Biochemist: The target is urease subunit beta from Mycobacterium bovis: MIPGEIFYGSGDIEMNAAALSRLQMRIINAGDRPVQVGSHVHLPQANRALSFDRATAHGYRLDIPAATAVRFEPGIPQIVGLVPLGGRREVPGLTLNPPGRLDR

The starting binder is an antibody Fv: VH: QVQLQQSGPRLVRPSQTLSLTCAISGDSISSNLLIWSWIRQSPSRGLEWLGRTSYRNTWKNDYAVSVKSRITVNPDTSRNQFTLQLNSVTPEDTALYYCARSGNPFLVDRIYGFDYWGQGTLVTVSS VL: QSALTQPASVSGSPGQSITISCTGTSSDPGLLQLVNWYQQHPDKAPKVLLYEASKRPSGVSSRFSGSKSGNTASLTISGLQAEDQADYHCSSDKNFKIWVFGGGTKLTVL

Backbone model:
């Protein structure tokens, strides 16, 4: 389930901490060159050529292993998972867009 | 139940502004899950998407290149409706005009396509 | 002169299967990524028949199926019935901002 205004109606979305932990989102690269987004990037700050709901993605990063990235080809939409920044504490290896663990 | 109800004049003189209204029931125009479009249909050009408005913290509009210099789509949250204004019309703007709803393309659990349509308004542009 | 090309007409007999094509241009690689199909009977608004190339909304018969390969999307209607006589439109968006429709296909059921 994607939190936010998923439910249709006049009422506000009912949310809990577990519902905020993960999202799915479709992203398209509206630019003319490939764009890579690493696991550590705060998603709303990703390259502006990427088109997606940046307001809903606030506070999120890609749900991918540390030391990895997603490549967005021009004009090709992709569905990605999102997790809150600080959600996962694991660092499975070196990132392509370094570095390191997020511990807190 | 979602319903889109169109209104507006059916005859417009060349060089004037074509103005149509789409009243929405069963949805909120300011839902960030939804996008509100105008589409027209003529025998010579078939279906032609004109433009849209959508709300995501602020209102955003996108317009077809062919009409971008002449078109405005305005939301009206107090009346839960949106309007089409097409300036400087010519007889080539004669068409059946529809308003339509689509889902947010960024969410995977919604149809990103026109799932609800207004009843259509045939607008003739002639002197 | 649409960026999406459909045949102007197709025909079939009751019980047969027919396929309607929708072809994009190779110069726009994002076109046809999220293809929709609409059915339109005379004097009525279009109705969404398929979305994301092959997904059916609730209430749409499984006789309607869709596929996409390369630069072509296809709508297949199996077990053709008289009420399938209508116009069929494909559409796609570009970069989640601009929509394009095909020229439409008139299906005649003989």
């Amino acid at each position: 389930m994607i939190p936010g205004e998923i439910f249709y109606g006049s009422g506000d979305i009912e949310m809990n901490a577990a519902a905020l932990s993960r999202l799915q989102m479709r992203i398209i690269n509206a630019g003319d060159r490939p764009v890579q987004v690493g696991s550590h990037v705060h998603l709303p700050q990703a390259n502006r050529a990427l088109s997606f709901d940046r307001a809903t993605a606030h506070g999120y990063r890609l749900d991918i292993p540390a030391a990895t990235a997603v490549r967005f080809e021009p004009g090709i939409p992709q569905i990605v998972g999102l997790v809150p920044l600080g959600g996962r504490r694991e660092v499975p290896g070196l990132t392509l867009n370094p570095p390191g663990r997020l511990d807190r | 139940q979602v319903q889109l109800q169109q209104s507006g004049p059916r005859l417009v003189r060349p060089s004037q502004t074509l103005s149509l209204t789409c009243a929405i029931s069963g949805d909120s125009i300011s839902s960030n899950l939804l996008i509100w479009s105008w589409i027209r249909q003529s025998p010579s050009r078939g279906l032609e998407w004109l433009g849209r408005t959508s709300y995501r913290n602020t209102w955003k509009n996108d317009y077809a290149v062919s009409v971008k210099s002449r078109i405005t789509v305005n939301p009206d949250t107090s009346r839960n409706q949106f309007t089409l204004q097409l300036n400087s019309v010519t007889p080539e703007d004669t068409a059946l005009y529809y308003c339509a709803r689509s889902g947010n393309p960024f969410l995977v659990d919604r149809i990103y396509g026109f799932d609800y349509w207004g009843q259509g308004t045939l607008v003739t542009v002639s002197s | 002169q649409s960026a999406l090309t459909q045949p102007a007409s197709v025909s079939g007999s009751p019980g047969q299967s027919i396929t309607i094509s929708c072809t994009g241009t190779s110069s726009d690689p994002g076109l046809l990524q999220l293809v929709n199909w609409y059915q339109q009977h005379p004097d009525k608004a279009p109705k969404v028949l398929l979305y994301e190339a092959s997904k059916r909304p609730s209430g749409v018969s499984s006789r309607f199926s869709g596929s996409k390969s390369g630069n072509t999307a296809s709508l297949t209607i199996s077990g053709l019935q008289a009420e399938d006589q209508a116009d069929y439109h494909c559409s796609s968006d570009k970069n989640f901002k601009i929509w394009v429709f095909g020229g439409g296909t008139k299906l005649t059921v003989l």

Where do they meet?

Structural biologist: Every structure and outcome here is computed, not measured. Numbering is sequential along each chain; H: and L: mark the binder's heavy and light chains, and unprefixed residues are the target's.

The site centers on Arg26, in a strand. It hydrogen-bonds with the backbones of H:Pro105 and H:Phe106, forms a salt bridge with L:Glu52, and touches L:Leu34 and L:Phe96. Ile28, Ala30, Ile76, Pro77 and Ile79 offer nonpolar surface.

Biochemist: H:Asn32 in CDR-H1 has no steady target contact, and H:Leu107 in CDR-H3 grazes Arg26. Do H:N32H and H:L107W make the association less stable?

Structural biologist: Yes, far less stable, by prediction. No reliable pose emerges. Tryptophan may be too bulky, but either substitution could be responsible.

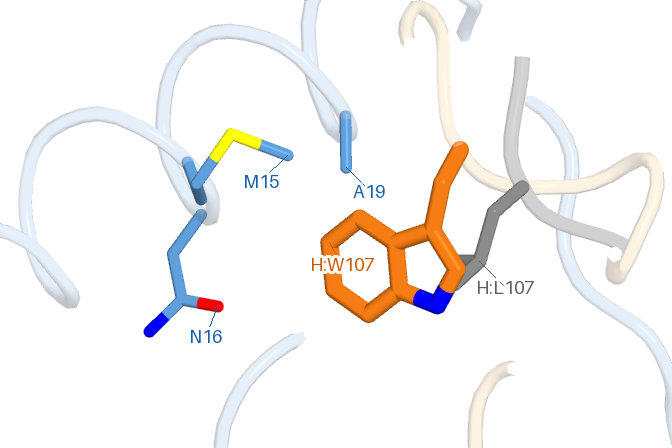
H:L107W is shown with Met15, Asn16 and Ala19, with the old side chain gray, the new one orange and target residues blue. Here and below, any dashes link polar atoms that lie close in one sampled model; the description keeps to bonds found in a majority of the models.

Biochemist: L:Gln33 in CDR-L1 rests on Ile76 and Pro77, and L:Phe96 in CDR-L3 on Arg26, Ile28 and Pro77. In which direction do L:Q33I and L:F96W push binding?

Structural biologist: Downward, in the model, with the pose uncertain. Added branching or bulk may fit poorly around Pro77.

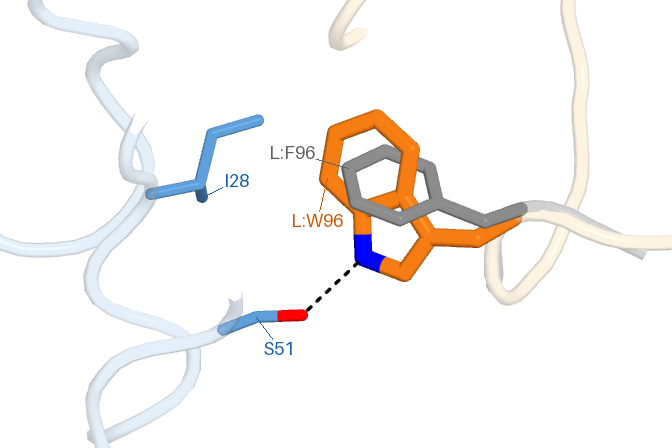
L:F96W is shown with Ile28 and Ser51.

Biochemist: H:Gly26 and H:Ser28 in CDR-H1 lack steady contacts. How would you describe the impact of H:G26F with H:S28V?

Structural biologist: Negligible, the prediction says. L:Asn95 gains a backbone hydrogen bond to Ser51, but neither new hydrophobic side chain engages the target.

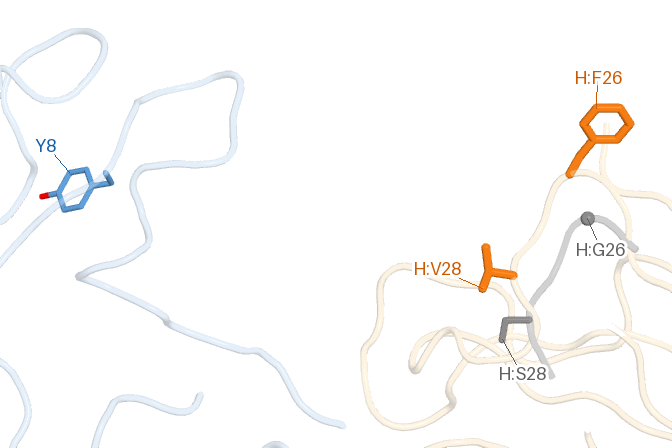
H:G26F and H:S28V are shown with Tyr8.

Biochemist: H:Val108 in CDR-H3 touches Ile79, while H:Asn32 has no partner. True or false: H:N32K with H:V108P strengthens binding.

Structural biologist: False; predicted binding weakens. Without a dependable pose, contacts cannot say why.

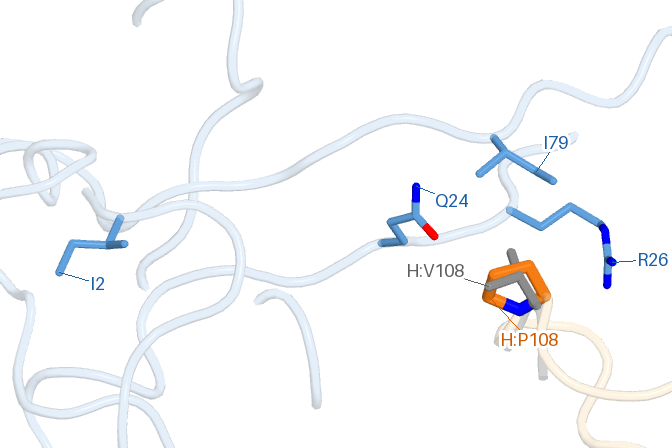
H:V108P is shown with Gln24, Arg26 and Ile79.

Biochemist: Does H:V108P alone, at that Ile79 contact, destabilize the association?

Structural biologist: No, computed stability is about the same. Proline touches Gln24 and Ile79 in a shifted pose. L:Ser58 gains a hydrogen bond to Pro3's backbone, while L:Gln33 loses Pro77 and L:Phe96 loses Arg26. The lysine therefore probably hurts the previous mutant.

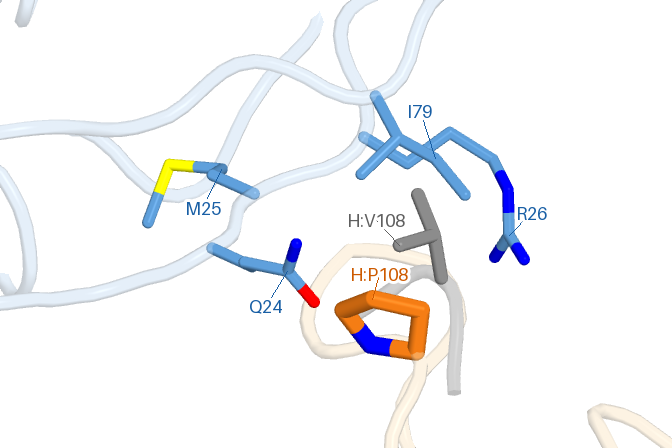
H:V108P is shown with Gln24, Met25, Arg26 and Ile79.

Biochemist: H:Lys60 in CDR-H2 makes no steady contact. Which way does H:K60S push binding?

Structural biologist: Upward, by prediction, so this mutant becomes the incumbent, the design we build on. Serine makes no steady contact either. L:Leu34 picks up Pro77, but the cause of the gain is unclear.

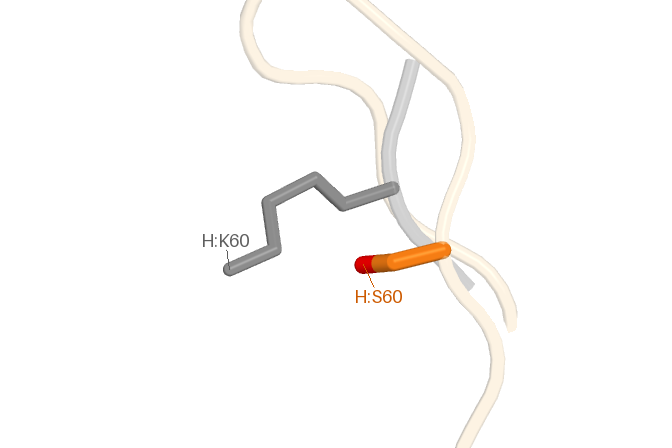
H:K60S is shown with no target residue close enough to draw.

Biochemist: H:Val108 now touches Gln24 and Ile79, and L:Asn95 in CDR-L3 touches Ala30. What is the impact of H:V108P with L:N95L?

Structural biologist: Positive, in the model, and both carry forward. Proline keeps valine's partners, while leucine covers Ile28 as well as Ala30. A nonpolar side chain plausibly suits that patch better than an amide. Proline alone is neutral on the starting design, but leucine's share is not isolated.

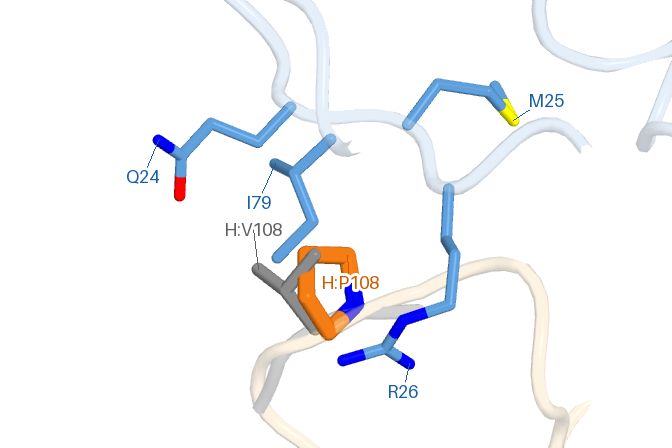
H:V108P is shown with Gln24, Met25, Arg26 and Ile79.

Biochemist: H:Ser31 in CDR-H1 and H:Ser102 in CDR-H3 have no steady partners. True or false: H:S31T with H:S102T strengthens binding.

Structural biologist: False; modelled binding gets weaker. Neither threonine engages the target. Despite new contacts with Asp53 and Thr56, light-chain packing on Ile76 and Pro77 diminishes, and H:Arg101 approaches the like-charged Arg104. The extra methyl groups may disturb the loops.

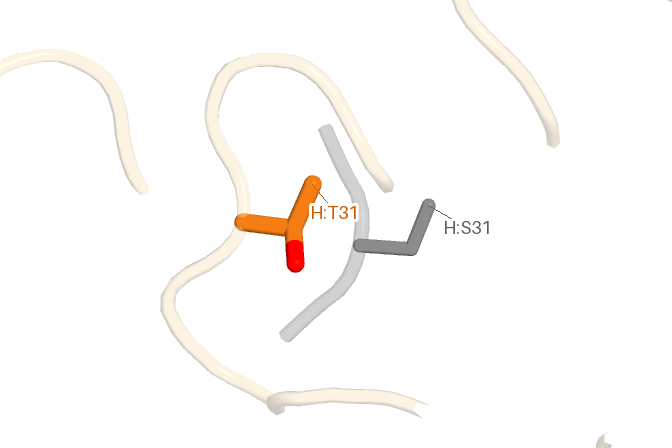
H:S31T is shown with no target residue close enough to draw.

Biochemist: H:Leu34 in CDR-H1 lacks steady contact, while L:Phe96 meets Arg26, Ile28 and Pro77. Do H:L34A and L:F96L make the association less stable?

Structural biologist: No, it is predicted to become more stable, and both join the incumbent. L:Leu96 keeps Arg26 and Ile28 but gives up Pro77. A smaller side chain may settle more easily there, though the alanine could help indirectly.

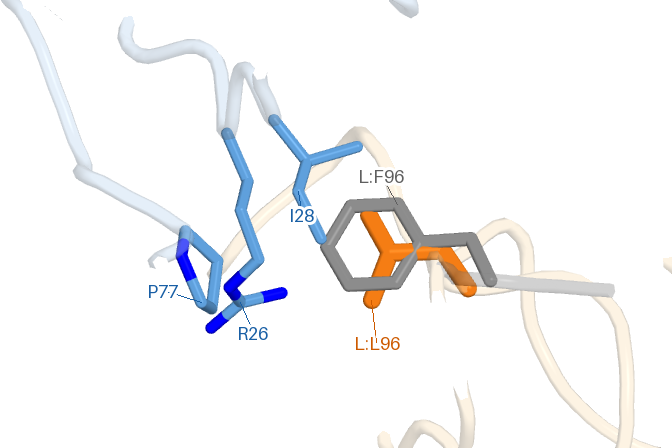
L:F96L is shown with Arg26, Ile28 and Pro77.

Biochemist: In CDR-H3, H:Pro105's backbone bonds to Arg26, and H:Asp109 has no steady partner. In which direction do H:P105D and H:D109A push binding?

Structural biologist: Sharply downward, by prediction, with no trustworthy pose. Losing proline's rigidity may loosen the backbone that meets Arg26, although the substitutions are not separated.

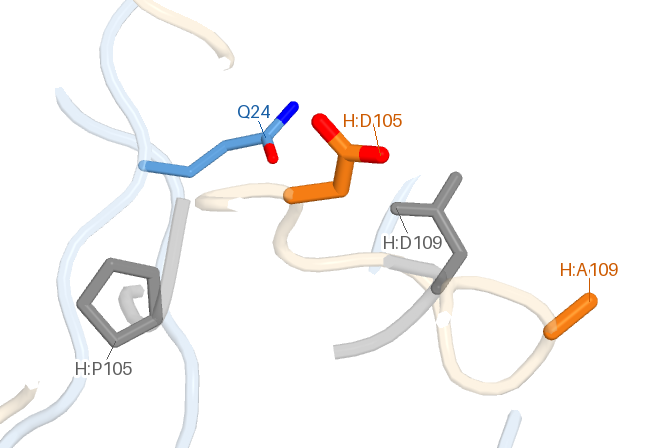
H:P105D and H:D109A are shown with Gln24.

Biochemist: How would you describe the impact of H:D109W alone, at that unengaged aspartate?

Structural biologist: Negligible, as computed. Yet tryptophan lies against Ile2, Glu5 through Tyr8, and Leu23, with a hydrogen bond to Glu5 and a backbone one to Tyr8. These contacts do not explain the result; a larger interface need not be a better one.

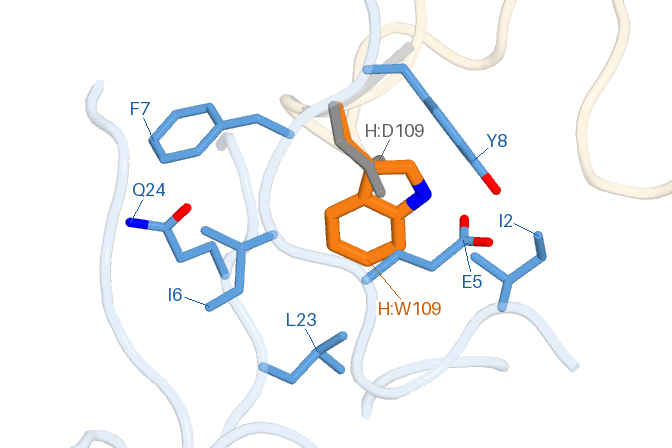
H:D109W is shown with Ile2, Glu5, Ile6, Phe7, Tyr8 and Leu23.

Biochemist: L:Gln33 touches Ile76 and Pro77, and L:Leu95 touches Ile28 and Ala30. True or false: L:Q33V with L:L95N strengthens binding.

Structural biologist: False; predicted binding gets much weaker, and the pose is unresolved. Valine, like isoleucine earlier, branches near the backbone and may replace glutamine poorly, while asparagine probably forfeits nonpolar packing.

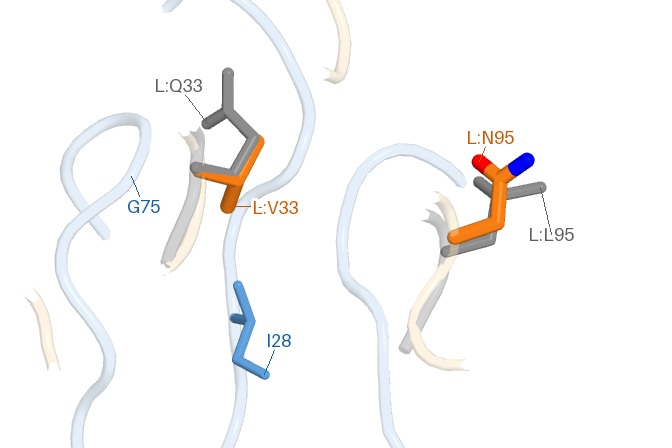
L:Q33V and L:L95N are shown with Ile28 and Gly75.

Biochemist: With H:Asp109 unengaged and L:Leu95 on Ile28 and Ala30, do H:D109R and L:L95Y destabilize the association?

Structural biologist: No, modelled stability is about the same. Arginine reaches Ile13, and tyrosine adds Gly75 to leucine's partners. Losses may offset this: H:Phe106 leaves Asp53, and H:Pro108 trades Gln24 and Met25 for Tyr8.

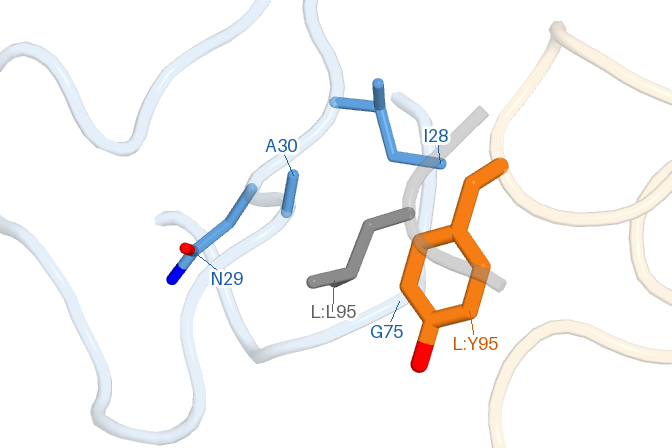
L:L95Y is shown with Ile28, Asn29, Ala30 and Gly75.

Biochemist: Neither H:Asp109 nor its neighbor H:Arg110 steadily touches the target. Which way do H:D109N and H:R110V push binding?

Structural biologist: Downward, in the prediction. Both positions stay unengaged, and H:Arg56 even gains a salt bridge with Asp53, so contacts leave the loss unexplained.

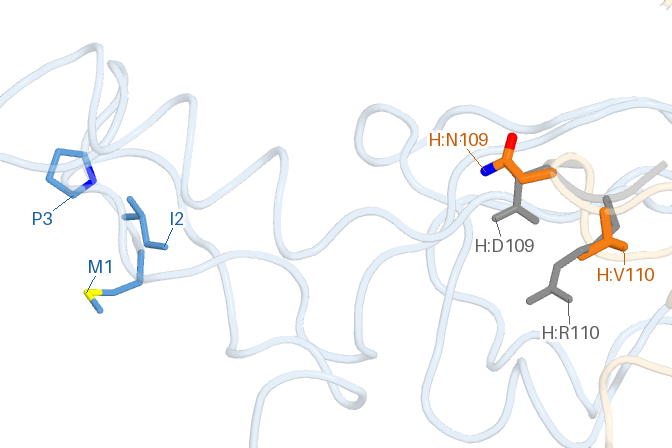
H:D109N and H:R110V are shown with Met1, Ile2 and Pro3.

Biochemist: H:Arg56 in CDR-H2 brushes Asp53, and L:Gly30 in CDR-L1 grazes Gly75. What is the impact of H:R56H with L:G30Y?

Structural biologist: Negligible, the model suggests. Histidine still only brushes Asp53. Tyrosine rests on Gly75 and hydrogen-bonds to Gly31's backbone, but L:Leu95 loses Ile28, perhaps cancelling the benefit.

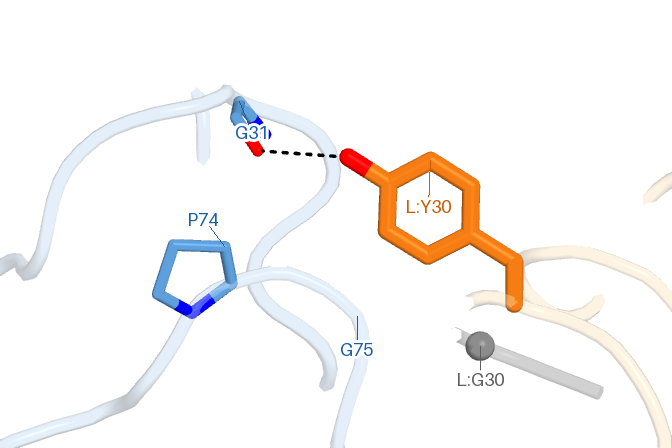
L:G30Y is shown with Gly31, Pro74 and Gly75.

Biochemist: H:Arg110 has no steady partner, and L:Leu96 meets Arg26 and Ile28. True or false: H:R110L with L:L96F strengthens binding.

Structural biologist: False; computed binding is essentially unchanged. H:Leu110 stays unengaged. Phenylalanine regains Pro77 and H:Arg56 bonds with Asp53 and Thr56, but L:Leu95 loses Ala30, possibly an even trade.

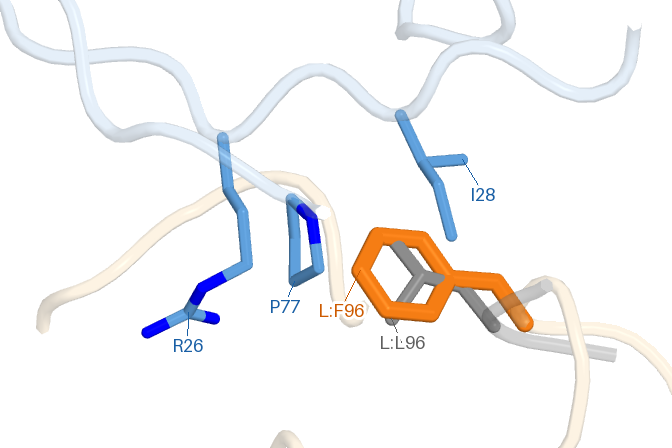
L:L96F is shown with Arg26, Ile28 and Pro77.

Biochemist: H:Phe106 in CDR-H3 pairs backbones with Arg26 and lies against Ser51, Phe52 and Asp53; L:Leu34 in CDR-L1 touches Arg26. Do H:F106L and L:L34Y make the association less stable?

Structural biologist: Yes, much less, by prediction, and no convincing pose remains. Leucine may cover that target loop poorly, or tyrosine may crowd Arg26.

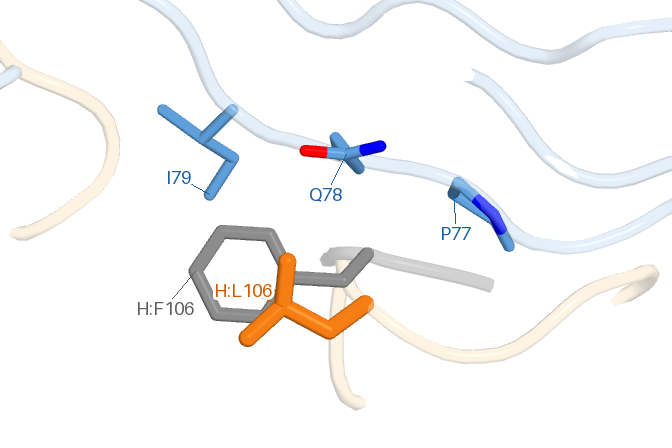
H:F106L is shown with Pro77, Gln78 and Ile79.

Biochemist: L:Leu96 sits on Arg26 and Ile28. In which direction does L:L96F alone push binding?

Structural biologist: Downward, in the model, although the ring adds Pro77. L:Lys55 comes close to Arg26, which may bring repulsion. This isolates a preference for leucine here and suggests that H:R110L compensates in the earlier pair.

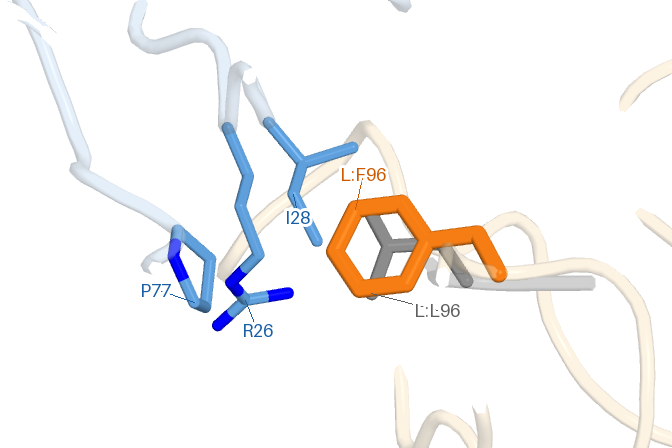
L:L96F is shown with Arg26, Ile28 and Pro77.

Biochemist: Which design comes out best?

Structural biologist: The incumbent carrying H:L34A, H:K60S, H:V108P, L:N95L and L:F96L: VH: QVQLQQSGPRLVRPSQTLSLTCAISGDSISSNLAIWSWIRQSPSRGLEWLGRTSYRNTWSNDYAVSVKSRITVNPDTSRNQFTLQLNSVTPEDTALYYCARSGNPFLPDRIYGFDYWGQGTLVTVSS VL: QSALTQPASVSGSPGQSITISCTGTSSDPGLLQLVNWYQQHPDKAPKVLLYEASKRPSGVSSRFSGSKSGNTASLTISGLQAEDQADYHCSSDKLLKIWVFGGGTKLTVL

Its predicted binding is far better than the starting design's, with moderate confidence in the interface.

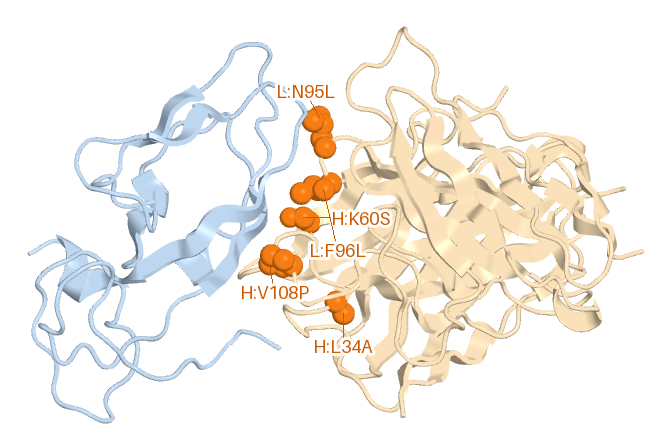
The final complex shows the target pale blue, the binder pale orange and the side chains that differ from the start as orange spheres.

Biochemist: What does this target want from a binder?

Structural biologist: The predictions favor surrounding Arg26 with backbone hydrogen bonds from H:Pro105 and H:Phe106, a carboxylate from L:Glu52, and leucines at L:34 and L:96. They favor a nonpolar side chain at L:95 over Ile28 and Ala30, and keeping H:Phe106's ring against Ser51 through Asp53 and L:Gln33 against Ile76 and Pro77. Compact proline or valine suits H:108, beside Ile79, and serine at H:60 appears to help indirectly.

They disfavor aromatic bulk at L:96 and, on evidence from paired substitutions only, beta-branching at L:33 or replacing H:Pro105, H:Phe106 or L:Leu34. Positive charges near the target's arginines look best avoided, and extra peripheral contacts alone bring no predicted gain.